A glutamate on an exposed helix is the landmark of this site on DNA-directed RNA polymerase subunit epsilon from Aerococcaceae. The binder is an antibody Fv. Every structure and effect described here is predicted, and none is measured.

Target: MIFKVFYQETTNEAPRREYTKTMYVEANAVSEVREYLSETTPYMIEHITEISGDFLEYEKENNPDFEVVKP

Starting antibody: VH: EVQLVESGGGLVQPGGSLRLSCAASGYTSASKTFNWVRQAPGKGLEWVGDIFSPLGITNYNQNFKDRFTISRDKSKNTAYLQMNSLRAEDTAVYYCARRQRLGDRVYGLAYWGQGTLVTVSS VL: DIQMTQSPSSLSASVGDRVTITCRASESIPPAWLRFLNWFQQKPGKAPKLLIYSASTLQSGVPSRFSGSGSGTDFTLTISSLQPEDFATYYCHQRTRYSQAFGQGTKVEIK

In silico complex, binder last:
Amino acid sequence: MIFKVFYQETTNEAPRREYTKTMYVEANAVSEVREYLSETTPYMIEHITEISGDFLEYEKENNPDFEVVKP
Amino acid sequence: EVQLVESGGGLVQPGGSLRLSCAASGYTSASKTFNWVRQAPGKGLEWVGDIFSPLGITNYNQNFKDRFTISRDKSKNTAYLQMNSLRAEDTAVYYCARRQRLGDRVYGLAYWGQGTLVTVSS
Amino acid sequence: DIQMTQSPSSLSASVGDRVTITCRASESIPPAWLRFLNWFQQKPGKAPKLLIYSASTLQSGVPSRFSGSGSGTDFTLTISSLQPEDFATYYCHQRTRYSQAFGQGTKVEIK
Repeated sequence: MIFKVFYQETTNEAPRREYTKTMYVEANAVSEVREYLSETTPYMIEHITEISGDFLEYEKENNPDFEVVKP
Repeated sequence: EVQLVESGGGLVQPGGSLRLSCAASGYTSASKTFNWVRQAPGKGLEWVGDIFSPLGITNYNQNFKDRFTISRDKSKNTAYLQMNSLRAEDTAVYYCARRQRLGDRVYGLAYWGQGTLVTVSS
Repeated sequence: DIQMTQSPSSLSASVGDRVTITCRASESIPPAWLRFLNWFQQKPGKAPKLLIYSASTLQSGVPSRFSGSGSGTDFTLTISSLQPEDFATYYCHQRTRYSQAFGQGTKVEIK
């Protein structure tokens, strides 16, 4: 499964929408993605959602930086 | 308590291959990411790569990515370093290291094994 | 890949001296990523020992004469009053998103 992660890189006290970034991780559950990022990054995770089918293809076609973190 | 034990080191000829193991024991308080770090005789520390065991996600020092492969066996709580096309400059002590867990985050590289010696010589 | 450059490569000092070791990153380190900036002590024949993590936080069991500071590209390890047991090699270390690097090391010798 592919998960889209919404996160911030900053340590600012209040998160700001204009600082939200996205990345994609292949995993079997949301909990695995959350654990991976907590061990390997300082990111503040806002939201994680699974993407598949046409929504996934839309992301591939419309995000020039689309890249999935996977094994 | 957390213990890391490297094994599989030894003498190998140039062009040869060797697989190192890092067995972790001690339950739960350390990072699930294994780091491989090497040190040639009289030289400094060099990060080789890492693996996040649950997902098998790896990162490599660019200098090694074509010859070295990191893998794991989750059931044995063990990471592996497969080294191919070995050269004299790969002669080193190879360490395994893991971060400490403090709350929901991991920090440092607090846990180290004693290392295993790899000697590449004719 | 990030590179870390330490200075000096070696130094000689007397017991009681203040020792400062510097580390320069090849790129500026964002504040959040300072969590992964570490300092290590290594004695001959031993694995490295963590001294400082998160740039300035002292590891449990490490004497308070050790301290770390810095931001951006420039980081320092300071030993406020050098002791005989501090005779060792010191390394800085940083993780970025996909890479990690050690400095080349600083050997501290007692005069």

Numbering runs sequentially along each chain. H: and L: mark the heavy and light chains, while unprefixed residues, such as that glutamate, E39, are the target's. Each step is compared with the parent sequence, the best design so far.

## Step 1

Q: What do H:T33I and L:R97V do together?

A: The modelled interface deteriorates sharply, leaving no reliable pose. H:T33 hydrogen-bonds to E39, and L:R97 to Y36. Neither new side chain can do so, but either could be responsible.

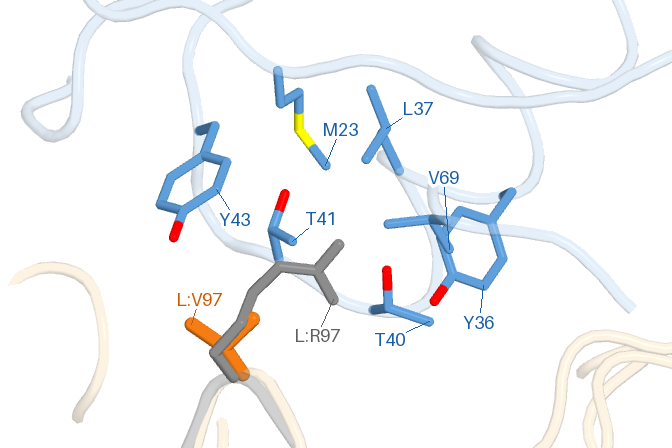
L:R97V near Y36 and T41, with the old side chain gray, the new one orange and target residues blue. Dashes in these pictures mark polar contacts in a single prediction; the text counts only contacts that most of the models share.

## Step 2

Q: How do H:F52M and H:G56L in CDR-H2 fare?

A: The predicted effect is negative. H:F52 lies against E35, Y36 and E39, whereas methionine touches Y36 and T40, suggesting that a flat ring covers this helix better. H:L56 finds no lasting contact.

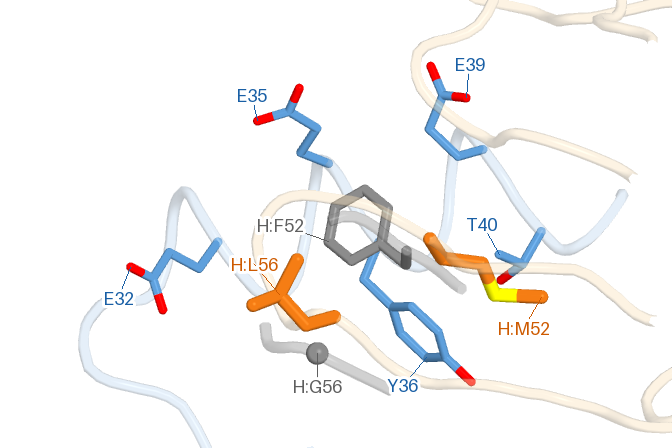
H:F52M and H:G56L with E35, Y36, E39 and T40.

## Step 3

Q: Does L:Y98F in CDR-L3 matter?

A: The modelled interface is essentially unchanged, and the parent sequence stays. With or without its hydroxyl, the ring makes no steady target contact.

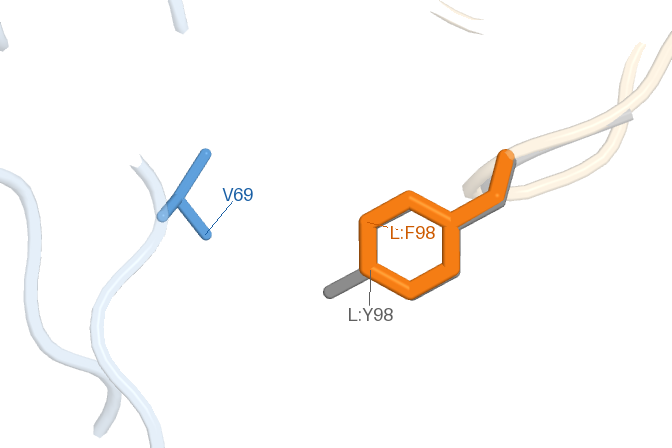
L:Y98F near V69.

## Step 4

Q: What follows from L:W33M with L:R95S?

A: The pair is predicted to diminish binding greatly, and no trustworthy pose emerges. L:W33 covers T41, P42 and Y43, while L:R95 hydrogen-bonds to the T40 backbone. Smaller side chains plausibly loosen this hold.

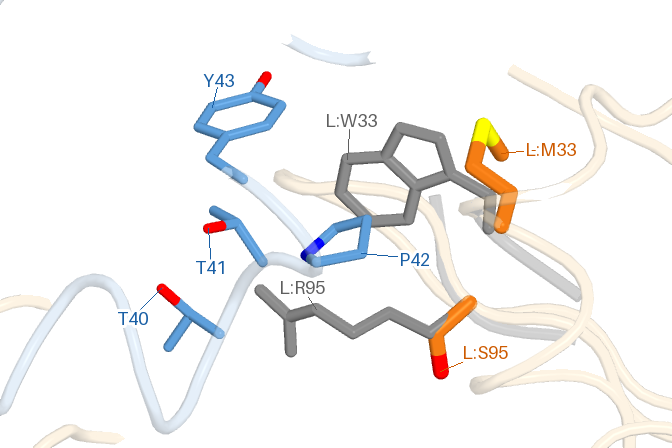
L:W33M and L:R95S, overlaid on the parent's pose, with T40 through Y43.

## Step 5

Q: What about H:L55D with L:Y98R?

A: The modelled interface deteriorates, and the pose is uncertain. H:L55 rests on A27 and E32, where aspartate might be repelled by the glutamate. L:Y98 has no steady contact to lose, though its new charge could also matter.

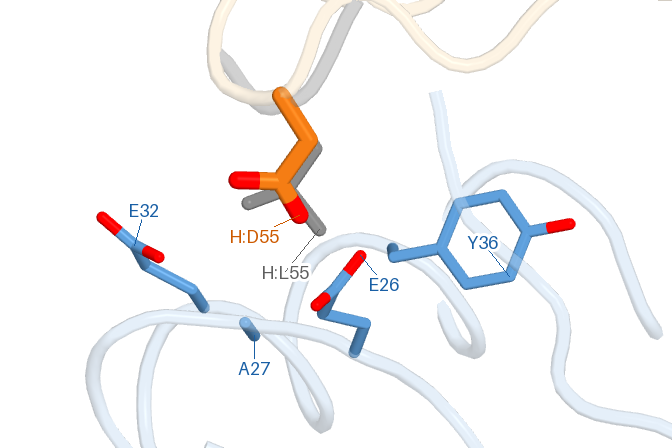
H:L55D, overlaid on the parent's pose, near A27 and E32.

## Step 6

Q: How does L:R97M combine with L:Y98F?

A: The modelled interface improves, and both replacements enter the parent sequence. Arginine's hydrogen bond to Y36 goes, as does that of L:R95 to T40, but methionine nestles among M23, Y36, T41 and Y43, and L:F98 reaches V69. Since L:Y98F alone is neutral, methionine's fit to this largely nonpolar patch probably matters, perhaps helped by its neighbour.

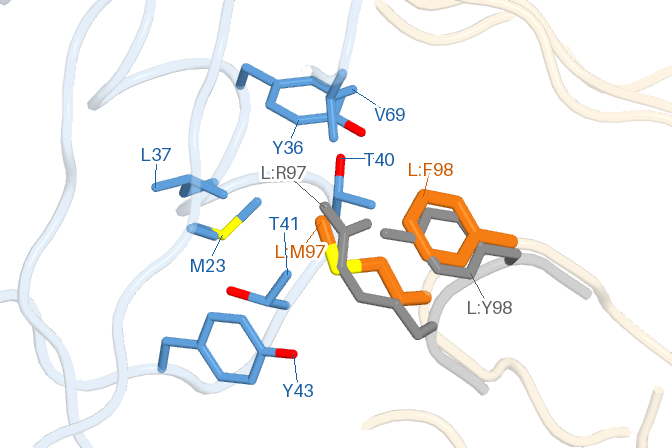
L:R97M and L:Y98F with M23, Y36, T41, Y43 and V69.

## Step 7

Q: What happens with two tyrosines, H:K32Y and H:G56Y?

A: The predicted effect is strongly negative. H:Y32 keeps the backbone hydrogen bond to E39 but forfeits lysine's salt bridge to E35, a plausible cost. H:Y56 packs against P71, which glycine only grazes, while H:I57 loses K70 and L:M97 loses Y43.

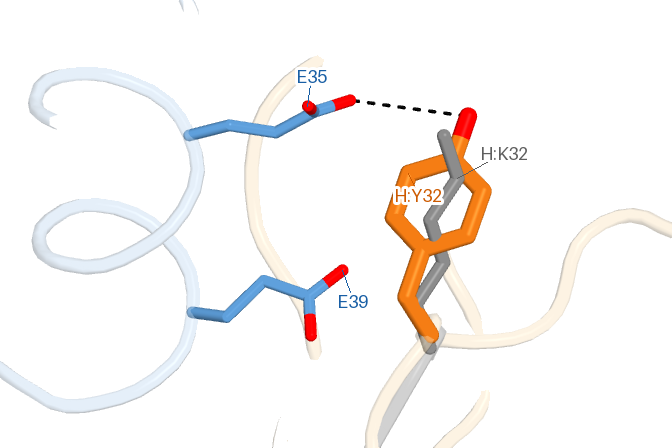
H:K32Y beside E35 and E39.

## Step 8

Q: How do H:I57L and H:R101K affect the complex?

A: The modelled interface deteriorates severely. Leucine retains isoleucine's contacts with Y36, V69, K70 and P71, but lysine merely brushes E35 and loses arginine's salt bridge to E39. That loss is the likelier cause, suggesting that charge alone is insufficient.

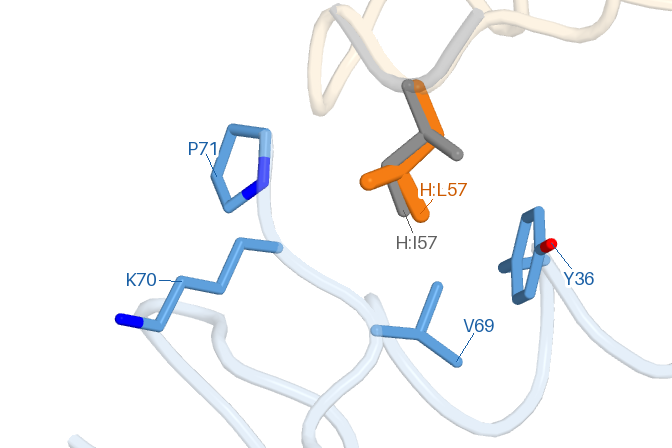
H:I57L with Y36, V69, K70 and P71.

## Step 9

Q: What results from H:F52Y with H:R101I?

A: These are predicted to diminish binding. Tyrosine gains a hydrogen bond to the Y36 backbone but leaves E35. E39 loses both its salt bridge to H:R101 and its hydrogen bonds to H:T33, probably outweighing that gain.

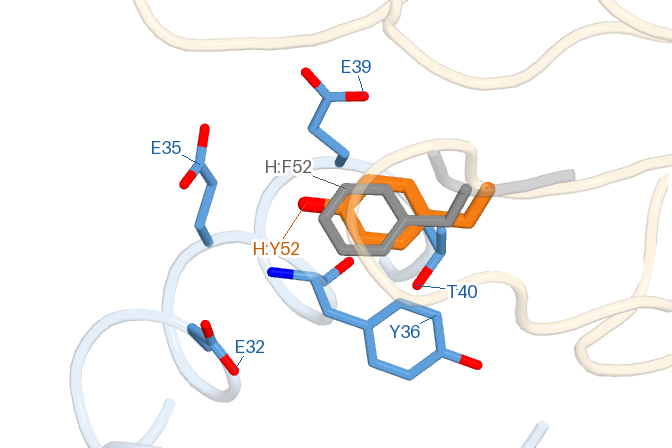
H:F52Y with E35, Y36 and E39.

## Step 10

Q: What is the effect of H:P54V with L:T96N?

A: The predicted effect is positive, and both are carried forward. Proline only skims E35, whereas valine packs against E32, which may extend the hold on the helix. Neither L:T96 nor L:N96 steadily touches the target, though an indirect contribution remains possible.

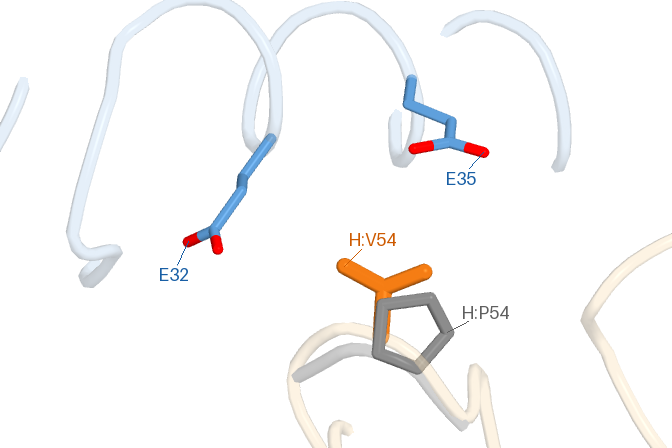
H:P54V near E32 and E35.

## Step 11

Q: What does the framework replacement L:L37F do?

A: It is predicted to boost binding and joins the parent sequence. Neither side chain has a steady target contact, but neighbouring L:F36 now also touches P42. The larger ring may brace that neighbour from within the antibody.

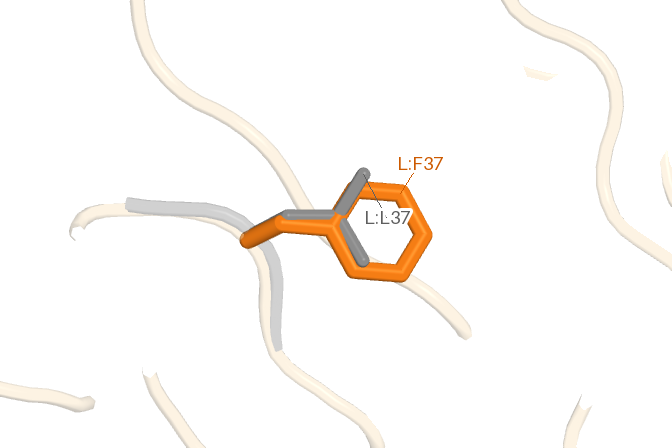
L:L37F, with no target residue close enough to draw.

## Step 12

Q: How do H:F52Y and H:I57Y perform?

A: The modelled interface deteriorates markedly. H:Y52 hydrogen-bonds to E35 and H:Y57 to the E26 backbone, but position 57 loses V69, H:V54 loses E32 and L:M97 loses Y36. The added bulk seems to disturb packing.

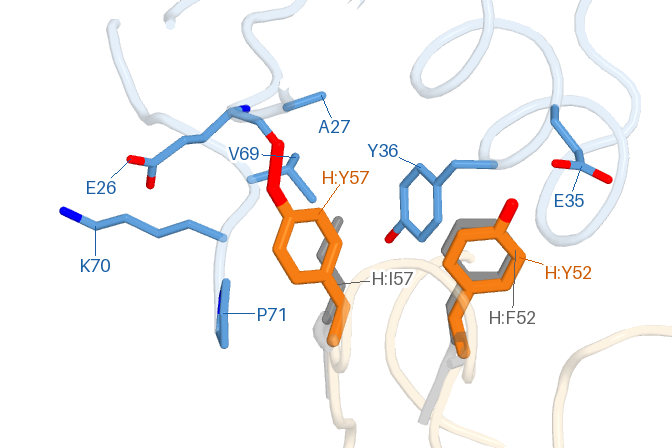
H:I57Y and H:F52Y with E26, E35, Y36 and V69.

## Step 13

Q: What comes of H:S31L with H:V106I?

A: A large negative effect is predicted. Isoleucine touches E39 as valine does, but leucine cannot reproduce serine's hydrogen bond to it, and H:T33 loses its backbone bond there too. A new bond from H:R99 to the E39 backbone apparently fails to compensate.

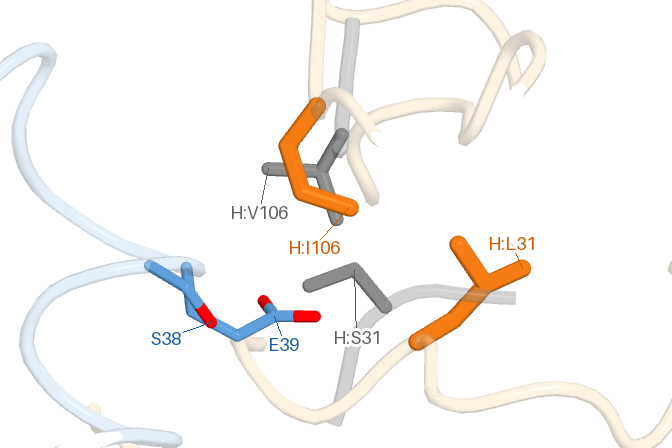
H:V106I and H:S31L near S38 and E39.

## Step 14

Q: What does H:F52H do on its own?

A: It is predicted to diminish binding drastically, with no dependable pose. The smaller, more polar ring presumably cannot match phenylalanine's packing across E35, Y36 and E39.

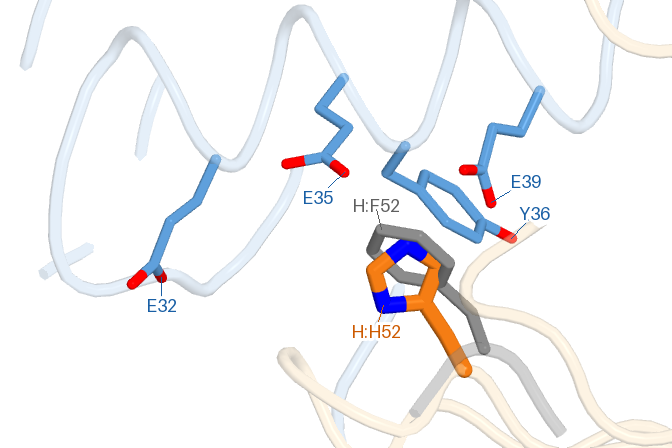
H:F52H with E35, Y36 and E39.

## Step 15

Q: How do H:F52W and L:R95K fare?

A: The predicted effect is negative. Tryptophan keeps E35 and Y36 and hydrogen-bonds to E39, while lysine bonds to the backbone of T40, which arginine by now hardly reaches. However, H:T33 loses its bonds to E39, possibly displaced by the larger ring.

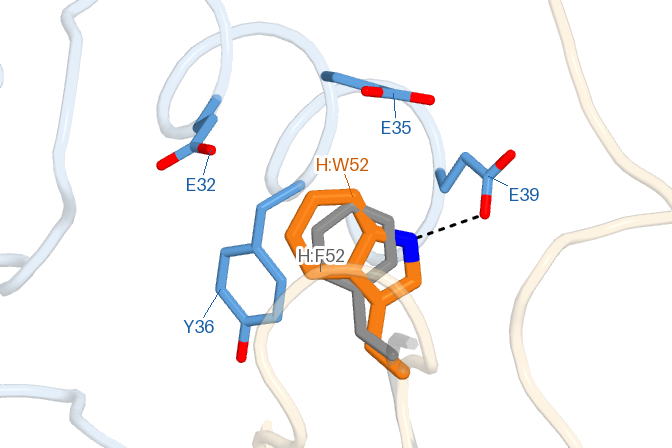
H:F52W with E35, Y36 and E39.

## The resulting design

The best design comes from step 11 and carries H:P54V, L:L37F, L:T96N, L:R97M and L:Y98F. Its modelled interface is confident and greatly improved over the start.

Final antibody: VH: EVQLVESGGGLVQPGGSLRLSCAASGYTSASKTFNWVRQAPGKGLEWVGDIFSVLGITNYNQNFKDRFTISRDKSKNTAYLQMNSLRAEDTAVYYCARRQRLGDRVYGLAYWGQGTLVTVSS VL: DIQMTQSPSSLSASVGDRVTITCRASESIPPAWLRFFNWFQQKPGKAPKLLIYSASTLQSGVPSRFSGSGSGTDFTLTISSLQPEDFATYYCHQRNMFSQAFGQGTKVEIK

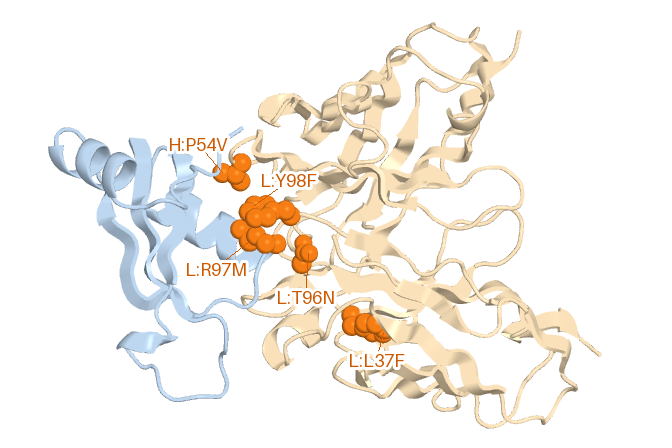
The whole final complex, with the target pale blue, the binder pale orange and the changed side chains as orange spheres.

## What this target wants

The predictions favor polar partners for the helix glutamates: hydrogen bonds from H:S31 and H:T33 to E39, and salt bridges from H:R101 to E39 and H:K32 to E35. Around these they favor hydrophobic packing, with phenylalanine at H:52 and aliphatic side chains at H:54, H:55 and H:57. On the light chain, they favor L:W33 and L:F36 over the loop around P42, methionine at L:97 between M23, Y36 and Y43, phenylalanine at L:98 near V69, and a supporting phenylalanine at L:37.

The predictions disfavor replacing H:F52, placing an acid near E32, or trading existing packing and bonds to E39 for new hydrogen bonds. Most replacements come in pairs, so their individual effects remain inferences.